# Mutations at the interface between an antibody Fv and P-II

The target was the bacterial nitrogen regulatory protein P-II.

Target sequence: MAEMQMVLIVCDAGVTARVTEIINEAGAPGYTVLHDATGKGESGPRENTPIWPGLNSVILCAVPADCVPNIREGLDALRKQRSARHLPLKMFVWALEEAH

Starting antibody Fv, numbered sequentially along each chain: VH: QVQLVQSGAEVKKPGSSVKVSCKASGGNLEFRRTGWVRQAPGQGLEWVGSVLAFTGKANYARKFQGRVTITADKSSNIAYMELTSLRFEDTAVYYCARQERFRTPENPDRVYFALAVWGQGTTVTVSS VL: QSALTQPPSASGSPGQSVTISCTGTYNDKKPINDISWYQQHAGKVPKLMIFEARHRISGVPDRFSGSKSGNTASLTVSGLQAEDEADYYCSSYDRATRLYVFGGGTKLTVL

Predicted complex (target, then binder):
């Protein structure tokens, strides 16, 4: 069995659908999306107010380790799209032990 | 139901190039990998490479590296394979094929891949 | 890249069973993964029959069965019929490199 890793992606809510397609193409067996997340980054607060519009999504997926480079590749391509070029898109990866 | 329809047969001279197209209908190519497989007369199936239209990134079998370019146009839903510096041994039928995802009940944490949908093939003949 | 070895031919009489092997080579010491079987009648396009070693695609007769043990996958055709005469290919997929490998193919003859 391939070593499992957890992938956490924090992205602008507007690109959530494309992010889920990326992780599915890479071979993710499933994922969980936390919608309407707030936070703060270099561009200021993301609280979906008239002054600070926009919210984030947080996506969690446990994947075989050999999927991770392909997810990263897809997210890099997403960052290059005009509609996503300046939006939040972060990926974090850590190793998992087997769980029951 | 996704169908793949390929461009027509081509006759080419050695040293030239060929570009074969593969149009999908009934489904979008953007997030499904499109591959290319060739078969010389009387021979087996041989993997050429593939592309994912969303990334624009292709992956090539080592034998074809440097001579093949595989691309896809998301807006027209067409994938292309271009093979350059044609030789007599490049005479073959060239198939496009769509990769699909599969799951099994006994291993729910894995996704499996196979080439589920095939185009009709494009015959490329390299002759002088 | 890995290579897949198949016998070049196999044969049987109607009603018999025939097994076609597909063995991965150890050039890179990787196990065979995402094993699929394709049937190709003469002059026709390949057709996916089995994914992940033993799972039949919808519409494939249950006389076609697959298995895997170690680095060898097997396709068994039981109750052999004239229309089973075709070329059969195994294939493996490496998701890290996004590359498929095909076996050399087995010509199945119904005697």
């Amino acid at each position: 069995m391939a070593e499992m890793q957890m992938v956490l992606i924090v992205c602008d809510a507007g690109v959530t659908a494309r992010v889920t397609e990326i992780i599915n193409e890479a071979g993710a067996p499933g994922y969980t999306v936390l919608h309407d997340a707030t936070g703060k980054g270099e561009s200021g607060p993301r609280e979906n107010t008239p002054i600070w519009p926009g919210l984030n999504s947080v996506i969690l997926c446990a994947v075989p380790a050999d999927c991770v480079p392909n997810i990263r590749e897809g997210l890099d391509a997403l960052r290059k799209q005009r509609s996503a070029r300046h939006l939040p898109l972060k990926m974090f990866v850590w190793a998992l032990e087997e769980a029951h | 139901q996704v169908q793949l329809v390929q461009s027509g047969a081509e006759v080419k001279k050695p040293g030239s190039s060929v570009k074969v197209s593969c149009k999908a209908s009934g489904g979008n190519l953007e997030f499904r990998r499109t591959g290319w497989v060739r078969q010389a007369p009387g021979q087996g199936l041989e993997w050429v490479g593939s592309v994912l239209a969303f990334t624009g990134k292709a992956n090539y079998a080592r034998k074809f590296q440097g001579r093949v370019t595989i691309t896809a146009d998301k807006s027209s839903n067409i994938a292309y394979m271009e093979l350059t510096s044609l030789r007599f041994e490049d005479t073959a039928v060239y198939y496009c094929a769509r990769q699909e995802r599969f799951r099994t009940p006994e291993n729910p944490d894995r996704v499996y891949f196979a080439l589920a949908v095939w185009g009709q093939g494009t015959t490329v003949t390299v002759s002088s | 890249q890995s290579a897949l070895t198949q016998p070049p031919s196999a044969s049987g009489s109607p009603g018999q069973s025939v097994t076609i092997s597909c063995t991965g080579t150890y050039n890179d010491k990787k196990p065979i993964n995402d094993i699929s079987w394709y049937q190709q009648h003469a002059g026709k396009v390949p057709k996916l029959m089995i994914f992940e070693a033993r799972h039949r695609i919808s519409g494939v007769p249950d006389r076609f069965s697959g298995s895997k043990s170690g680095n060898t996958a097997s396709l068994t055709v039981s109750g052999l019929q004239a229309e089973d005469e075709a070329d059969y290919y195994c294939s493996s997929y490496d998701r890290a490199t996004r590359l498929y490998v095909f076996g050399g193919g087995t010509k199945l003859t119904v005697l």

All structures and effects on binding described here came from computation rather than experiment.

## The CDR-H2 patch and the CDR-L3 arginine

The first mutant, heavy-chain F54H, replaced a CDR-H2 phenylalanine that rested against target I22, A77, L78 and Q81. It was predicted to underperform the baseline (the best design so far, here the starting Fv) and was discarded. H54 lay against target E25 instead, and heavy-chain R33 lost its salt bridge to that glutamate. Heavy-chain F31 reached target I22, while target R18 gained a salt bridge with heavy-chain E30 but also a like-charged neighbour in heavy-chain K74. The more polar ring probably suited this largely hydrophobic patch less well.

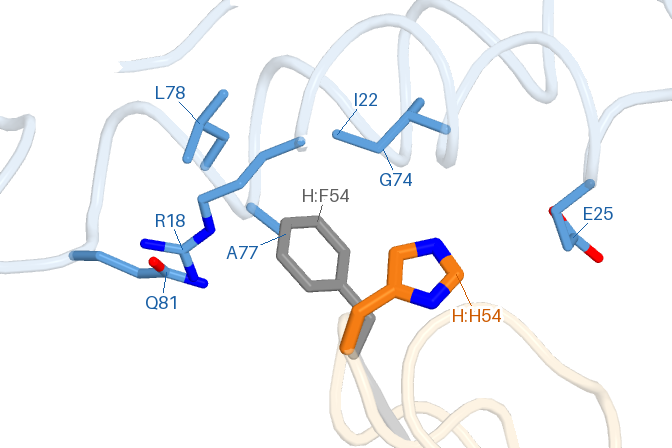
Heavy-chain F54H, with the old side chain in gray, the new one in orange and target residues, including I22, E25, A77 and L78, in blue. The close-ups each come from a single predicted structure, whose polar contacts are dashed; some don't hold up in repeat predictions, and the text doesn't count them.

Heavy-chain F54Y+D109S changed the same phenylalanine and a CDR-H3 aspartate that grazed target P29. The expected effect was weaker binding, and neither mutation was kept. The complex could not be modelled reliably. A tyrosine hydroxyl may be costly to bury among aliphatic side chains, although its effect was not separated from that of D109S.

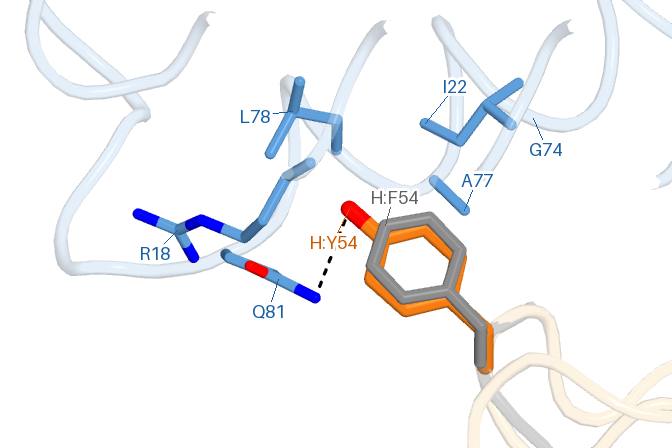
Heavy-chain F54Y beside target I22, A77, L78 and Q81.

Heavy-chain V111A + light-chain R98K altered a valine at the edge of target A28 and P29, and a CDR-L3 arginine that formed a salt bridge with target E25 and both touched and hydrogen-bonded to target N70. Relative to the baseline, the pair weakened the predicted association and was dropped. No dependable pose emerged. Lysine retains the charge but may not span two partners as a guanidinium group can; the shorter alanine could also have contributed.

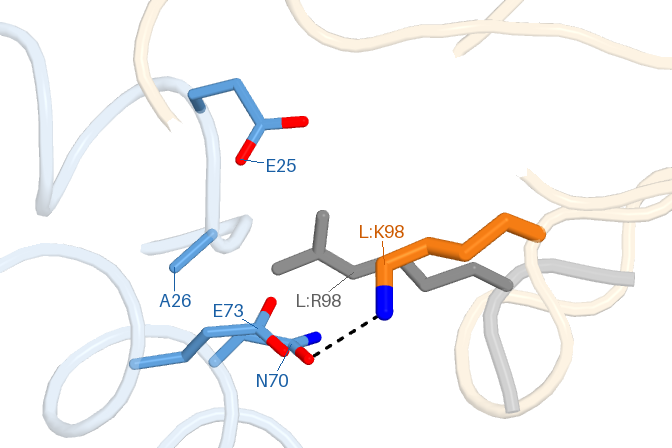
Light-chain R98K near target E25, N70 and E73.

Heavy-chain R101K+F113G was combined with light-chain A96T+R98Y. The first three of the original residues lay against target N24, G27 and D66, respectively, and R98 linked target E25 and N70. Introducing the set lowered the predicted affinity sharply, and it was rejected. The binder's placement was uncertain, and no single mutation could be blamed, though losing the F113 ring and the R98 charge were both plausible costs.

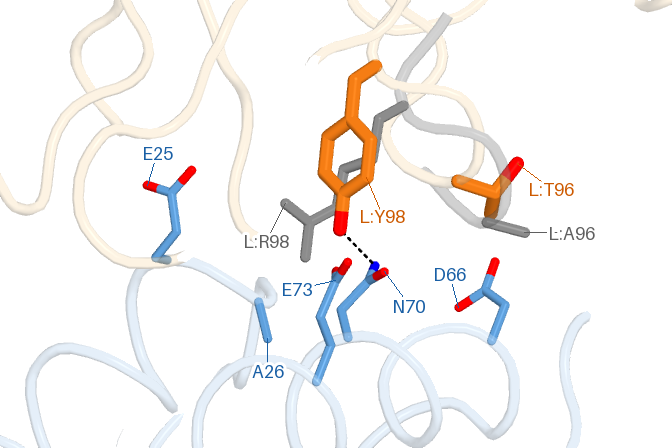
Light-chain A96T+R98Y with target E25, D66, N70 and E73.

Light-chain R98T changed only the arginine that joined target E25 and N70. In silico, affinity declined relative to the baseline, so R98 stayed. Threonine made no stable contact with the target, suggesting that the position needed a long, positively charged side chain to reach these helical residues.

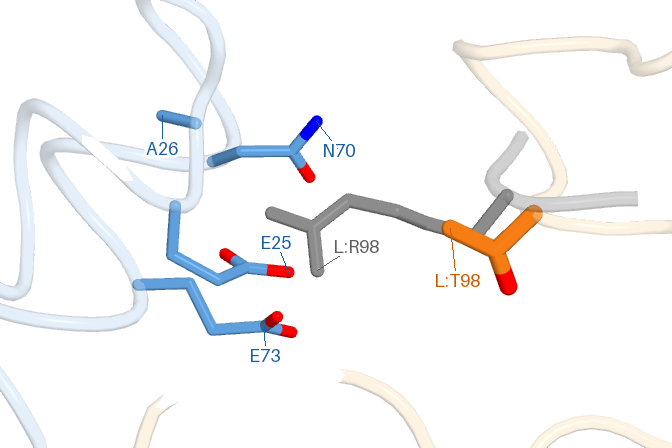
Light-chain R98T with target E25, A26, N70 and E73.

## The rim and the heavy-chain contacts with the target helices

Heavy-chain D109N + light-chain P31L replaced the aspartate that skimmed target P29 and a CDR-L1 proline with no lasting target contact. The mutant was predicted to roughly match the baseline and was not adopted. N109 brushed target P29 and P64, L31 remained unengaged, and heavy-chain F54 added a contact with target G74. Both mutated sites seemed too peripheral in this pose to matter much.

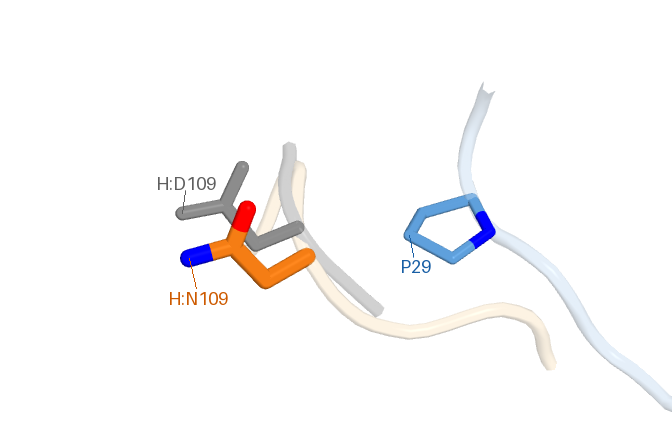
Heavy-chain D109N next to target P29.

Heavy-chain R33H exchanged the CDR-H1 arginine that paired with target E25. The predicted effect was stronger binding, and this mutant became the baseline. H33 held E25 through a hydrogen bond, and CDR-H3 engaged more fully: heavy-chain R103 met target P29, heavy-chain D109 met target M4, and heavy-chain R110 formed a salt bridge with target D66. The shorter side chain may have let the binder settle so that this loop came closer.

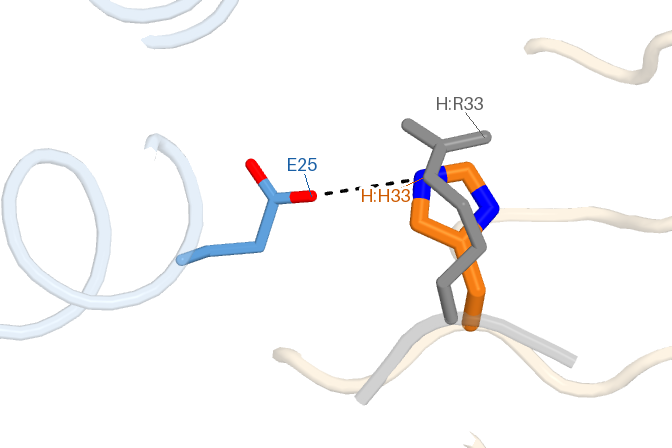
Heavy-chain R33H facing target E25.

Heavy-chain F31H+K57N replaced a phenylalanine lying on target R18 and E21 and a lysine salt-bridged to target E73. Relative to the new baseline, these mutations greatly weakened the modelled association and were set aside. No trustworthy structure was obtained. The loss of a hydrophobic ring, of a charge pair, or of both could have been responsible.

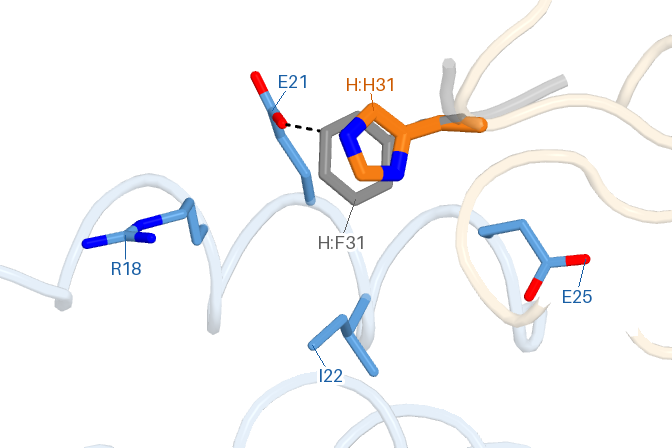
Heavy-chain F31H alongside target R18, E21, I22 and E25.

Heavy-chain T55D altered a CDR-H2 threonine in contact with target A77. Introducing it lowered the computed affinity substantially, and T55 was retained. The new contacts could not be assigned, but a carboxylate here would probably have shed water against a nonpolar alanine and been repelled by nearby target E73.

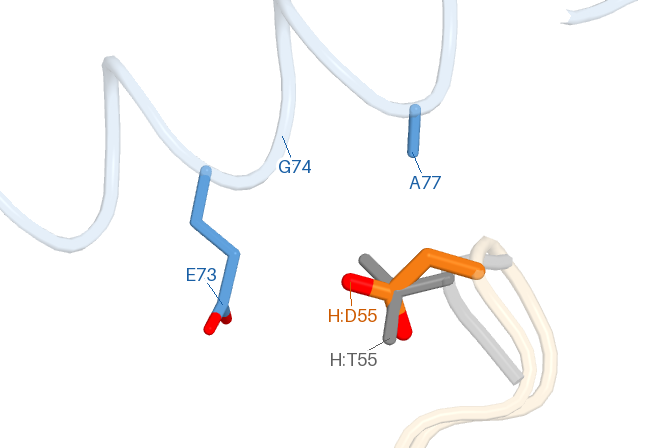
Heavy-chain T55D, laid onto the earlier design's pose, with target E73, G74 and A77.

## The region around target P29 and D66

Heavy-chain D109N + light-chain R95I changed the aspartate now resting on target M4 and a CDR-L3 arginine that only brushed target D66 and N70. In silico, affinity improved over the baseline, and both mutations were carried forward. N109 stayed on M4, while I95 lay against D66 and made a backbone hydrogen bond with N70. Heavy-chain R110 gained contact with target P64, although light-chain R98 lost a salt bridge to target E73. Because D109N had appeared earlier in a neutral pair, a closer fit by the compact isoleucine was the likelier cause, but this was not isolated.

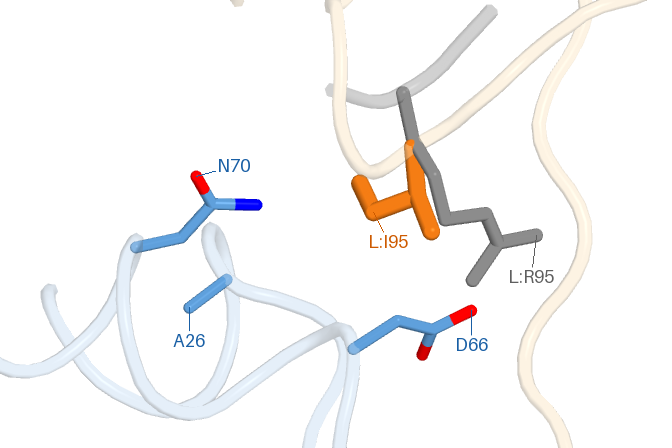
Light-chain R95I near target A26, D66 and N70.

The next mutant joined heavy-chain H33R+R103Q to light-chain I35L+D94I. H33 had hydrogen-bonded to target E25, R103 had touched target P29 and bonded to its backbone, and neither light-chain residue had a stable contact. The set was predicted to outperform the baseline and replaced it. R33 restored the E25 salt bridge, Q103 kept both interactions with P29, and L35 and I94 stayed off the target. Heavy-chain F31 gained contact with target R18, light-chain I95 reached target C67, and light-chain R98 recovered its bridge to target E73. A neutral donor apparently sufficed at P29. The gain could not be assigned to any one mutation, including the reversal of R33H.

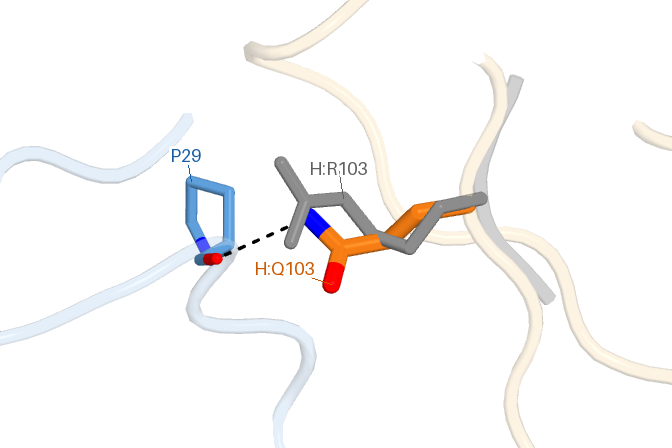
Heavy-chain R103Q beside target P29.

Heavy-chain R110Y replaced the arginine that leaned on target P64 and paired with target D66. Binding was expected to be neither stronger nor weaker, and the baseline stood. Tyrosine kept the P64 contact without the salt bridge, and light-chain I95 left target C67. A new salt bridge between heavy-chain R32 and target E21, with contact between light-chain A96 and target D66, may have offset these losses.

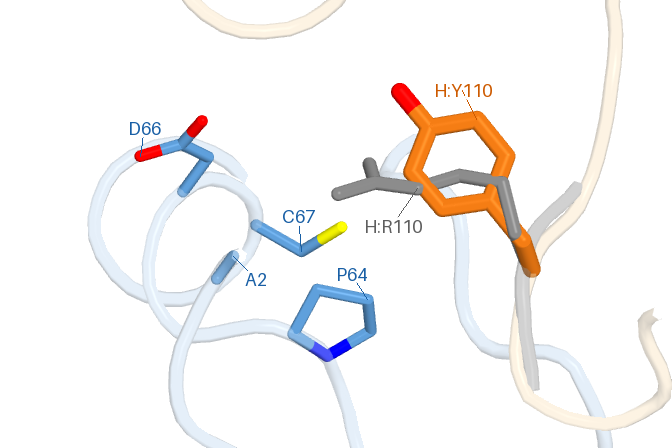
Heavy-chain R110Y with target A2, P64, D66 and C67.

## The heavy-chain contacts from target I22 to G30

Heavy-chain R33K+L52V+F54I+R110G altered two partners of target E25 (R33 and L52), the ring on the hydrophobic patch, and the arginine at target P64 and D66. Relative to the baseline, the predicted association was far weaker, and the set was discarded. No reliable pose was found. Every replacement was smaller than the original, so several contacts may have loosened together.

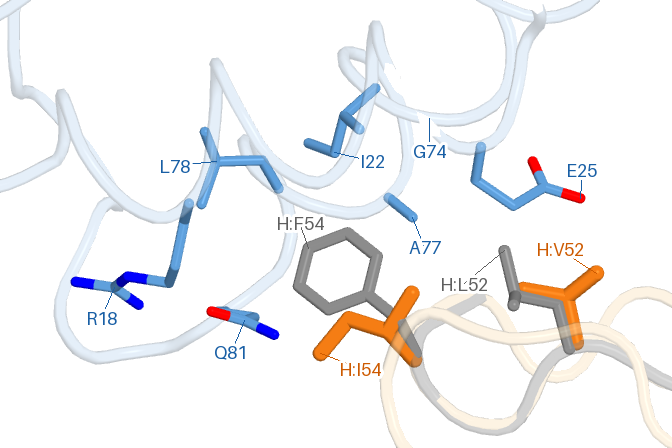
Heavy-chain L52V+F54I, laid onto the earlier design's pose, with target I22, E25, A77, L78 and Q81.

Heavy-chain V111W enlarged a CDR-H3 valine seated on target G27 and P29. Introducing it lowered the predicted affinity, and valine was kept. Tryptophan spread over target N24, G27, A28 and P29, with a hydrogen bond to N24 and another between its backbone and that of G27. However, heavy-chain R101 traded its bonds to the target backbone at N24 and A28 for a salt bridge with target E21, and heavy-chain Q103 lost its bond to target P29. The bulky ring apparently displaced interactions worth more than those it added.

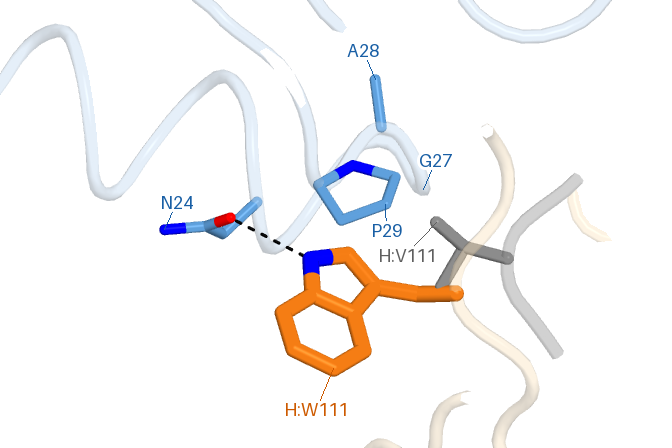
Heavy-chain V111W with target N24, G27, A28 and P29.

Heavy-chain N109V+V111T changed the asparagine on target M4 and the same valine. In silico, affinity fell below that of the baseline, which was retained. V109 made a backbone-to-backbone hydrogen bond with target G30, while T111 only skimmed target N24, A28 and P29. Heavy-chain R32 and R101 paired with target E21, and light-chain I95 touched target G27. Yet R101 again lost its bonds to the target backbone, and heavy-chain Q103 no longer lay on P29, suggesting that the new salt bridges did not compensate for a shifted CDR-H3.

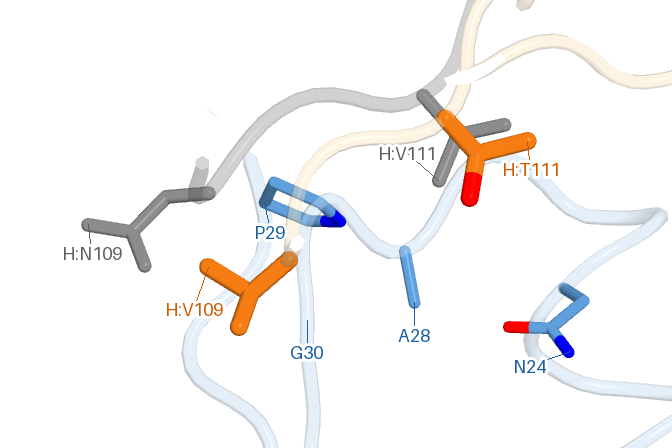
Heavy-chain N109V+V111T, with the old binder laid onto the new pose, near target N24, A28, P29 and G30.

## The light-chain edge

Light-chain K29I+I95R replaced a CDR-L1 lysine with no stable target contact and the isoleucine that sat against target A26 and C67 and shared a backbone hydrogen bond with target N70. The mutant was predicted to underperform the baseline by a wide margin and was dropped. I29 remained unengaged, and R95 merely grazed target D66 and N70. Heavy-chain Q103 and N109 also lost their packing against target P29 and M4. Together with the earlier R95I mutant, this implicated position 95, although it was never changed alone.

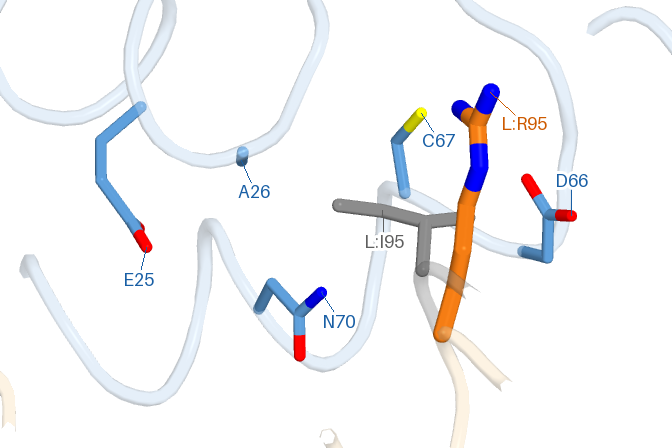
Light-chain I95R near target A26, D66, C67 and N70.

Light-chain D34N neutralized a CDR-L1 aspartate that had no persistent contact with the target. Predicted binding was essentially unchanged, and the mutation was not taken up. Asparagine was equally uninvolved, so this charge probably mattered little to the interface.

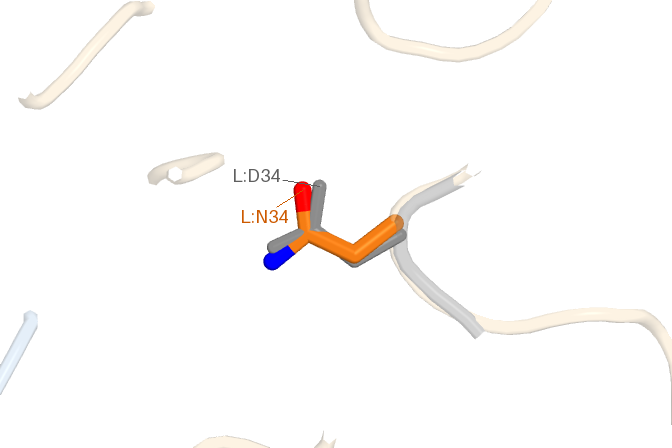
Light-chain D34N, with no target residue close enough to be drawn.

## The interface as a whole

The best design carried heavy-chain R103Q+D109N and light-chain I35L+D94I+R95I, with heavy-chain position 33 back at arginine. It was predicted to bind far better than the starting Fv, and its interface was modelled with moderate confidence.

Final sequence: VH: QVQLVQSGAEVKKPGSSVKVSCKASGGNLEFRRTGWVRQAPGQGLEWVGSVLAFTGKANYARKFQGRVTITADKSSNIAYMELTSLRFEDTAVYYCARQERFQTPENPNRVYFALAVWGQGTTVTVSS VL: QSALTQPPSASGSPGQSVTISCTGTYNDKKPINDLSWYQQHAGKVPKLMIFEARHRISGVPDRFSGSKSGNTASLTVSGLQAEDEADYYCSSYIIATRLYVFGGGTKLTVL

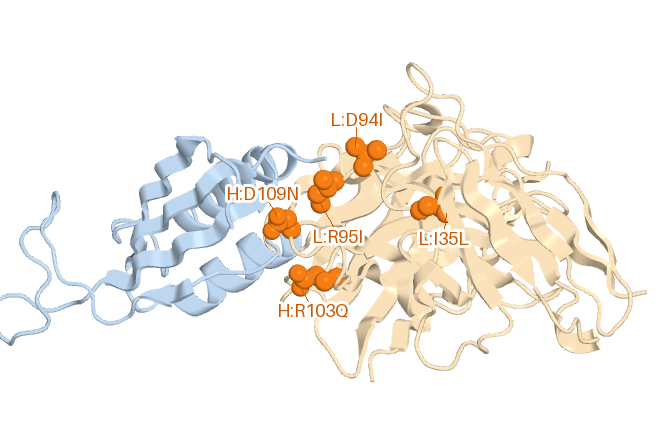
The final complex, with the target in pale blue, the binder in pale orange and side chains that differ from the start as orange spheres.

On the target helices, the predictions favored a nonpolar aromatic ring at heavy-chain 54, against target I22, A77 and L78, with a small uncharged neighbour at 55. Target E25 was best served by arginine at light-chain 98, which also reached target N70 and E73, and by a hydrogen-bond donor, arginine or histidine, at heavy-chain 33. Combined mutations gave less direct support to heavy-chain F31 and K57, and to a compact hydrophobic residue at light-chain 95, against target A26 and C67.

Along the target stretch from N24 to P29, they favored a small hydrophobic residue at heavy-chain 111 that left heavy-chain R101 and Q103 free to bond to the target backbone. Nearby, heavy-chain 110 tolerated either arginine or tyrosine. The predictions disfavored polar rings at heavy-chain 54, negative charge at heavy-chain 55, replacement of light-chain R98, and CDR-H3 changes that gained contacts at the expense of those backbone hydrogen bonds.